Mutating an antibody against a RelE/StbE mRNA interferase

The starting design is an antibody Fv modelled against one face of the mRNA interferase RelE/StbE from a Methanofollis species. All structures and binding effects here come from computation, with nothing measured.

Target: MIWRIVITPGAERDFTRFQLHEKQRIKNRLYQLAEEPHPRRHLKKLKGHQDSPLYSLRVGRFRILLALEDDTLVIIVIEIGDRRNIYKSY

Starting design: VH: EVQLVESGGGLVKPGGSLKLSCAASGFTFSDYHMSWVRQTPEKRLEWVATISAGGGNTYYPDSVKGRFTISRDNAKNSLYLQMSSLRSEDTAMYYCARFPTGVLNGDIKNYWGQGTSVTVSS VL: EIVLTQSPALMAASPGEKVTITCSVSLSITSDPLFWYQQKSETSPKPWIYGASKLESGVPVRFSGSGSGTSYSLTISSMEAEDAATYYCQQLFDYPLTFGGGTKLEIK

Predicted complex (target, then binder):
Amino acid sequence: MIWRIVITPGAERDFTRFQLHEKQRIKNRLYQLAEEPHPRRHLKKLKGHQDSPLYSLRVGRFRILLALEDDTLVIIVIEIGDRRNIYKSY
Amino acid sequence: EVQLVESGGGLVKPGGSLKLSCAASGFTFSDYHMSWVRQTPEKRLEWVATISAGGGNTYYPDSVKGRFTISRDNAKNSLYLQMSSLRSEDTAMYYCARFPTGVLNGDIKNYWGQGTSVTVSS
Amino acid sequence: EIVLTQSPALMAASPGEKVTITCSVSLSITSDPLFWYQQKSETSPKPWIYGASKLESGVPVRFSGSGSGTSYSLTISSMEAEDAATYYCQQLFDYPLTFGGGTKLEIK
Repeated sequence: MIWRIVITPGAERDFTRFQLHEKQRIKNRLYQLAEEPHPRRHLKKLKGHQDSPLYSLRVGRFRILLALEDDTLVIIVIEIGDRRNIYKSY
Repeated sequence: EVQLVESGGGLVKPGGSLKLSCAASGFTFSDYHMSWVRQTPEKRLEWVATISAGGGNTYYPDSVKGRFTISRDNAKNSLYLQMSSLRSEDTAMYYCARFPTGVLNGDIKNYWGQGTSVTVSS
Repeated sequence: EIVLTQSPALMAASPGEKVTITCSVSLSITSDPLFWYQQKSETSPKPWIYGASKLESGVPVRFSGSGSGTSYSLTISSMEAEDAATYYCQQLFDYPLTFGGGTKLEIK
């Protein structure tokens, strides 16, 4: 299945802090994920959000917080940050 | 404004080879997946190939897999289709297209070029 | 592979008639990757409807698109002579990307 990627305003602001090659690396990994037959196989499900499950995707030193909307095949990018800090808000 | 201009079509004998080109302008070429589509003399539309924005992934239907190679040069804003082992059923108008596959908050519209004609005949 | 079956393959309509062209999808898909094209003689296919229901710039408002899951349609509320063309549906939901076989719409 081919998923569509939507970047939230918060994640858009996160992108502005990264260098061009870092942005491109993250974008390329998101494109690959969107075209995987089973995208959840590449994601870590985060505990404590059973009714609205959240996932993380690792890209080098970055961790990307995602939600998946199966009914519309949309991957929602919620937050992008350094792996050490991204989960403090969730 | 998005523009896609194909070239390189022509007449070729069965078993021959041909390389198509597409010049892109009016958008950041390296941010978008690019595709080739063809229309047969019977007016059937067929997808031929897709290449990811960075060039790392390629996709083909079984009908052309192993015979056709899609490639891109992001520095030249150019898309290519290398066709080999051509058959009479490959006769078609070939179009360069930008489909919104793998879109990243982008335009969900699609864009087509005007096409370049390929005829495979003895 | 997702098969798109268009119905009818050929039809004619008088000026002012309502026209409905259908695109049946072999498995349920989302609407965003569903597209319609208009093609007239000796020209390339022209993007017409995107996201199943959104009109491209310059498309007359007598056109509409609708549907979900396995059934999509293109409707012309009042046929005009200039609407005579072949219409194709397309899906970008999964590889291989596929098109419908086309519906040739004639005036009268």

Numbering is sequential along each chain. Heavy CDR-H3 pairs its backbone with the target strand at I5, while heavy H33, A53 and L104 surround target Y31 on a helix. Heavy Y59 and light Y95 hydrogen-bond to target E35, and the light chain also covers target M1, I2, R4 and L73. Each design is compared with its parent, the best so far.

Q: Light L97 in CDR-L3 only grazes target I2. What does L97->A do?

A: The design ranks lower and has no reliable pose. So marginal a contact hardly explains this; the leucine may support the surrounding loops.

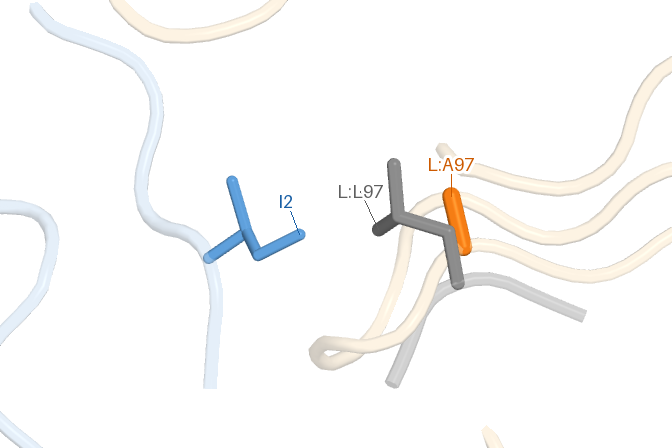
Light L97->A near target I2, with the old side chain gray, the new one orange and target residues blue. Throughout, dashed lines are the polar contacts of just the one model drawn; some don't hold up in repeat predictions, and the text doesn't count them.

Q: Heavy Y59 in CDR-H2 lies against target E35 and hydrogen-bonds to it. How does Y59->G fare?

A: It is predicted to destabilize the complex, and the pose becomes uncertain. Glycine has no side chain to offer E35, which is the likely cost.

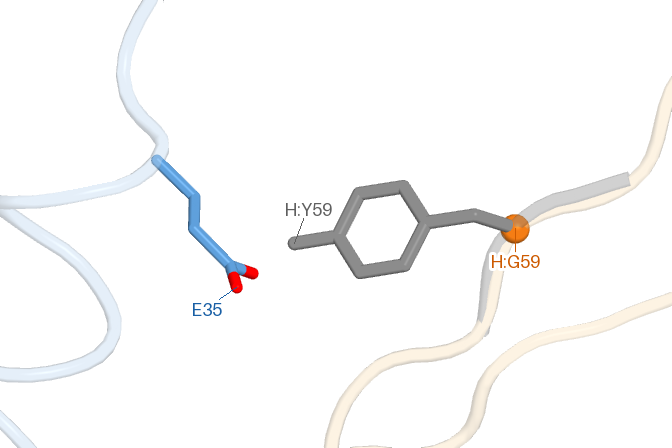
Heavy Y59->G laid onto the parent's pose, with target E35.

Q: Heavy T101 in CDR-H3 rests on target I2, which light L97 brushes. What follows from heavy T101->M with light L97->G?

A: The predicted effect is negative, with no dependable pose. Shortening L97 was already unfavorable alone, so the methionine cannot be judged.

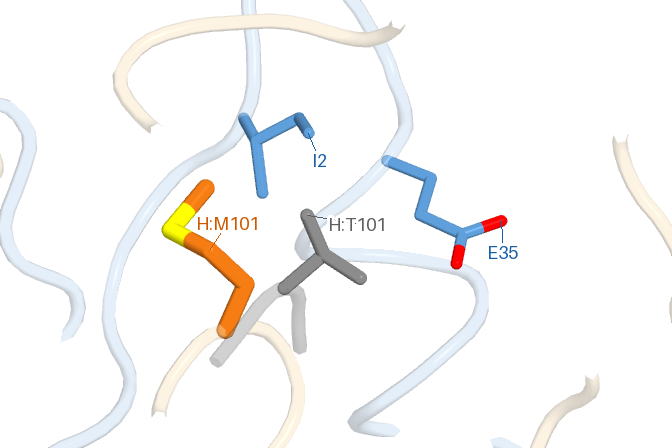
Heavy T101->M, with target I2 and E35.

Q: Heavy G102 skims target I2, W3 and Y31. Light F93 contacts target M1 and L73 and makes a backbone hydrogen bond with I2. What about heavy G102->N with light F93->T?

A: The rank is about the same. Heavy N102 meets Y31, and heavy P100 gains a backbone hydrogen bond to target R4. Light T93 loses L73 but keeps M1 and the bond to I2. The ring may be dispensable, or gains and losses may cancel.

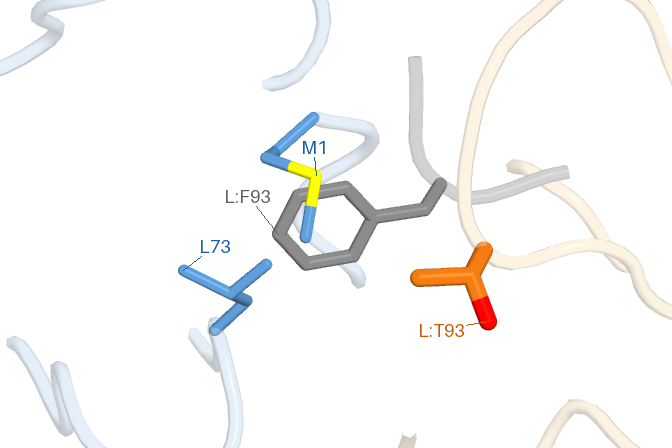
Light F93->T, with target M1 and L73.

Q: In CDR-L1, light T30 touches target L73 and light D32 forms a salt bridge with target R4. What do T30->V and D32->N do together?

A: The predicted effect is roughly neutral. Light V30 contacts target D71 and L73, while light N32 gives up the salt bridge and touches target T72. Either the bridge is worth little or the new contacts compensate.

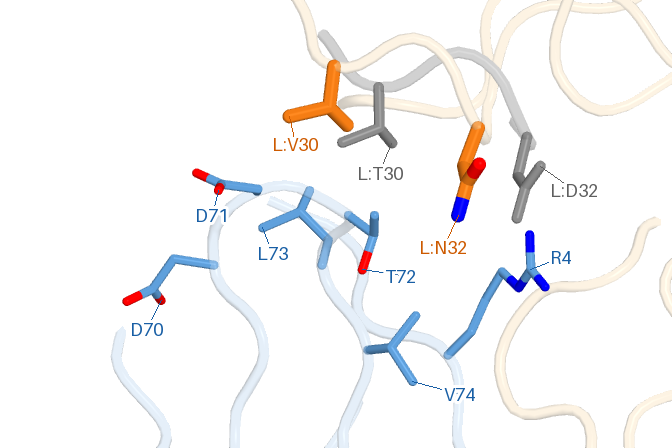
Light T30->V and D32->N, with target R4 and D70 through V74.

Q: Light F93 holds target M1, I2 and L73, and light D94 touches M1 and hydrogen-bonds to its backbone. How does F93->L with D94->N rank?

A: Worse, and its placement is unreliable. The earlier tolerance of threonine at 93 casts suspicion on losing D94, whose charge may suit the target's amino terminus, but neither mutation is isolated.

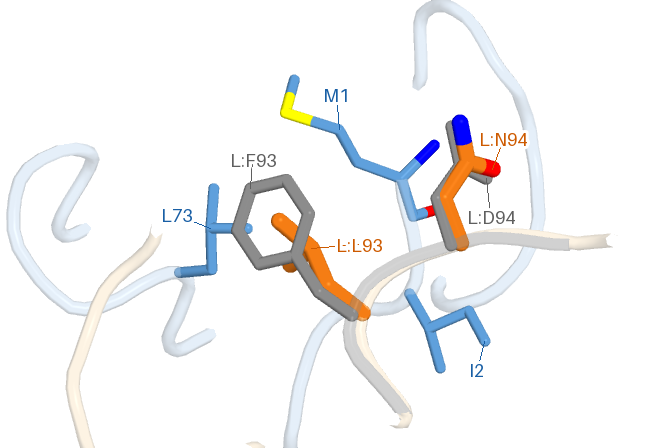
Light F93->L and D94->N laid onto the parent's pose, with target M1, I2 and L73.

Q: The parent still has light D32 paired with target R4. What is the effect of D32->Y alone?

A: The mutation is predicted to destabilize the complex, leaving no trustworthy pose. Asparagine also removed the charge and was tolerated alongside T30->V, so the ring's bulk may be the problem.

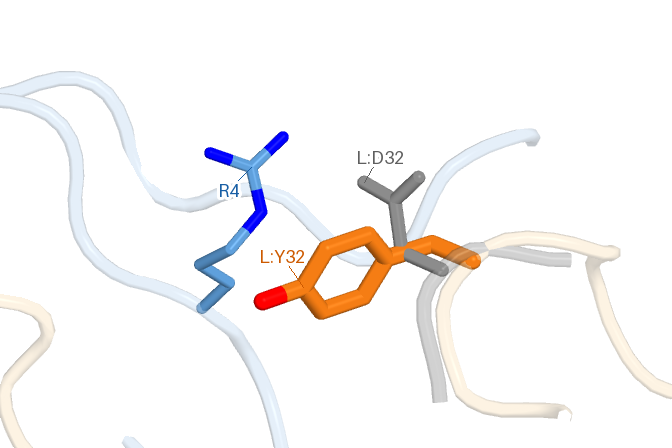
Light D32->Y laid onto the parent's pose, with target R4.

Q: Heavy G54 in CDR-H2 has no lasting target contact, and heavy V103 in CDR-H3 makes a backbone hydrogen bond with target I5. What do G54->T and V103->I bring?

A: This design ranks higher and becomes the parent. Heavy T54 meets target Q24 and hydrogen-bonds to target N28. Heavy I103 nestles among target I5, I7, K27 and Y31, where heavy L104 sat before.

The loop appears to shift register: heavy G102 and L104 now bond to the I5 backbone, L104 leaves the side chains of I5 and I7 for target R4, and heavy T101 leaves target I2. The new polar contact and the refilled hydrophobic patch could both help, and the credit cannot be divided.

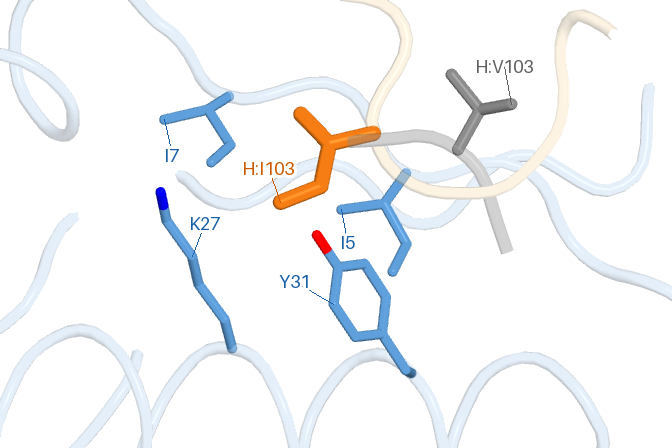
Heavy V103->I, with target I5, I7, K27 and Y31.

Q: Light P33 in CDR-L1 makes no persistent contact with the target. Does P33->S matter?

A: The rank hardly moves, and the parent stays. Serine just brushes target R4, apparently too lightly to count.

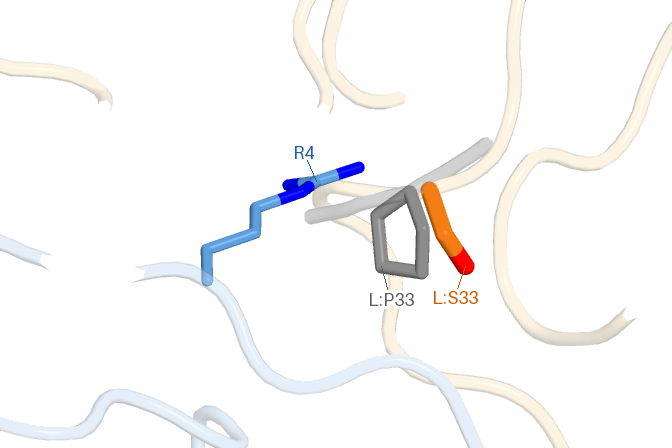
Light P33->S, with target R4.

Q: Heavy T54 touches target Q24 and hydrogen-bonds to target N28. How does T54->D compare?

A: It ranks far lower, with no credible pose. Aspartate may pay heavily for shedding water against these neutral amides, and it lacks threonine's hydroxyl and methyl groups.

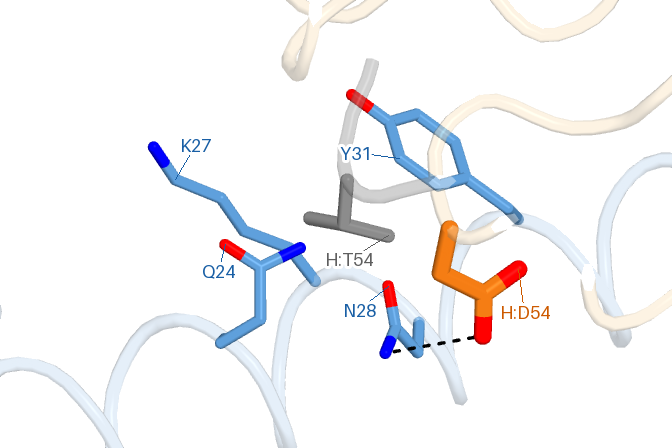
Heavy T54->D, with target Q24, K27, N28 and Y31.

Q: Heavy G56 in CDR-H2 grazes target N28, and heavy Y59 still hydrogen-bonds to target E35. What happens with G56->Y and Y59->F?

A: Little change is predicted, so neither is kept. Heavy Y56 only skims target Q32, and heavy F59 stays against E35 without the hydrogen bond. Given the result with glycine, the body of the side chain probably matters more than its hydroxyl.

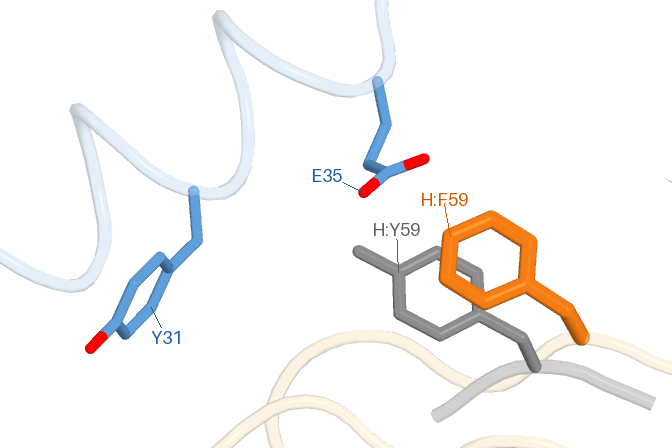
Heavy Y59->F, with target Y31 and E35.

Q: Heavy Y59 contacts target E35, while heavy T101 now has no regular target partner. What comes of Y59->R with T101->I?

A: The pair is predicted to stabilize the complex, and both are carried forward. Heavy R59 forms a salt bridge with E35, while heavy I101 makes only faint contact with target I2. A long, positive side chain suits a glutamate and is the likelier contributor, though it is not tested alone.

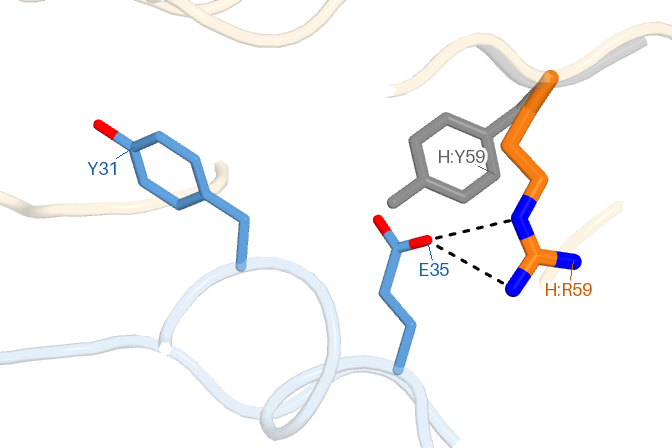
Heavy Y59->R, with target Y31 and E35.

Q: Light Y95 in CDR-L3 lies against target I2 and E35, hydrogen-bonding to the latter. What does Y95->D do?

A: The predicted effect is strongly negative. Light D95 scarcely reaches I2 and loses E35, and light D32 loses contact with target R4. Removing the ring probably uncovers I2, while the new carboxylate may repel E35.

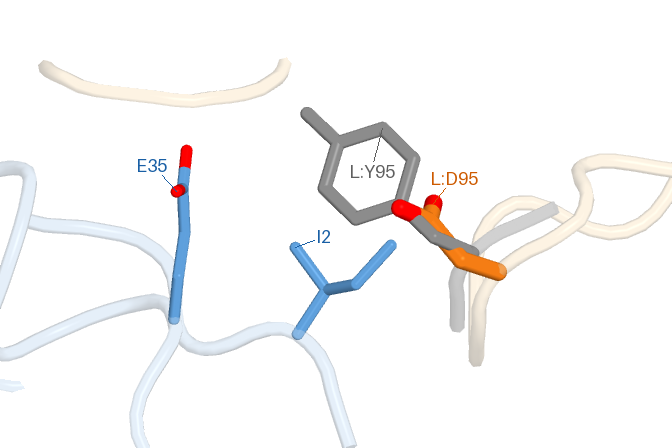
Light Y95->D, with target I2 and E35.

Q: Heavy N57 in CDR-H2 sits at the fringe of target N28, Y31 and Q32. How does N57->L fare?

A: It ranks better and becomes the parent. Heavy L57 settles against Y31. Leucine is close to asparagine in size but nonpolar, so it likely covers the aromatic ring more favorably.

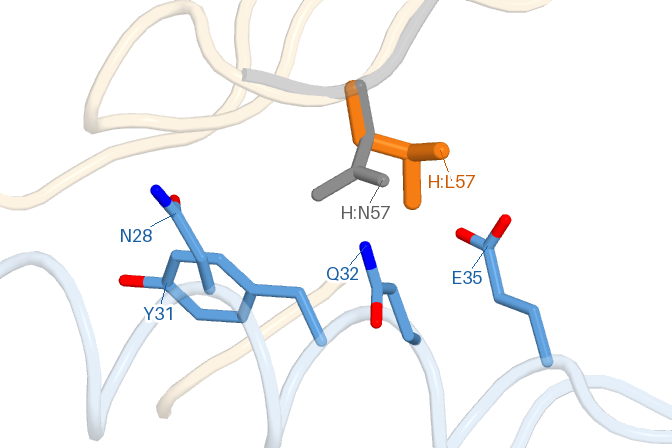
Heavy N57->L, with target N28, Y31, Q32 and E35.

Q: In this parent, heavy T54 hydrogen-bonds to target N28. What is the effect of T54->N?

A: The design ranks lower. Heavy N54 hydrogen-bonds to target Q24 instead and touches target Y31. Both asparagine and aspartate fall short, which suggests that threonine's compact, branched shape and its bond to N28 matter beyond being uncharged.

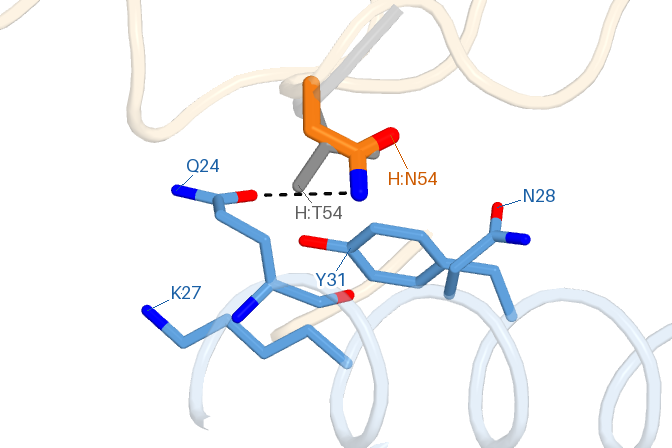
Heavy T54->N, with target Q24, K27, N28 and Y31.

The best design overall carries heavy G54->T, N57->L, Y59->R, T101->I and V103->I, with the light chain unchanged. It ranks far higher than the start, and its interface is predicted with confidence.

Final design: VH: EVQLVESGGGLVKPGGSLKLSCAASGFTFSDYHMSWVRQTPEKRLEWVATISATGGLTRYPDSVKGRFTISRDNAKNSLYLQMSSLRSEDTAMYYCARFPIGILNGDIKNYWGQGTSVTVSS VL: EIVLTQSPALMAASPGEKVTITCSVSLSITSDPLFWYQQKSETSPKPWIYGASKLESGVPVRFSGSGSGTSYSLTISSMEAEDAATYYCQQLFDYPLTFGGGTKLEIK

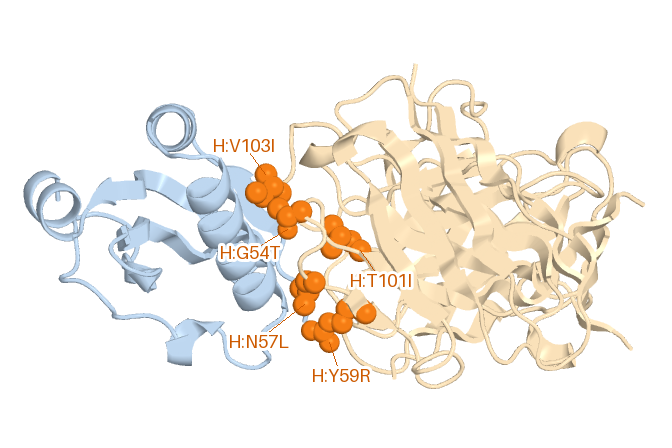
The whole final complex, with the target pale blue, the binder pale orange and side chains that differ from the start as orange spheres.

Along the target helix, the predictions favor surrounding Y31 with heavy H33, S52, A53 and a nonpolar L57, and meeting N28 with threonine at heavy 54. For target E35 they favor a long side chain at heavy 59, arginine in the best design, together with the ring and hydroxyl of light Y95.

At the target strand, they favor backbone pairing from heavy G102 and L104 to I5, with a branched hydrophobic residue at heavy 103 lying among I5, I7, K27 and Y31. At the target's amino terminus, they favor keeping the backbone bond from light 93 to I2 and, less certainly, light D94 beside M1.

The predictions disfavor aspartate at heavy 54 or light 95 most strongly. They also argue against asparagine at heavy 54, glycine at heavy 59, tyrosine at light 32 and shortening light L97, despite how little target that leucine touches.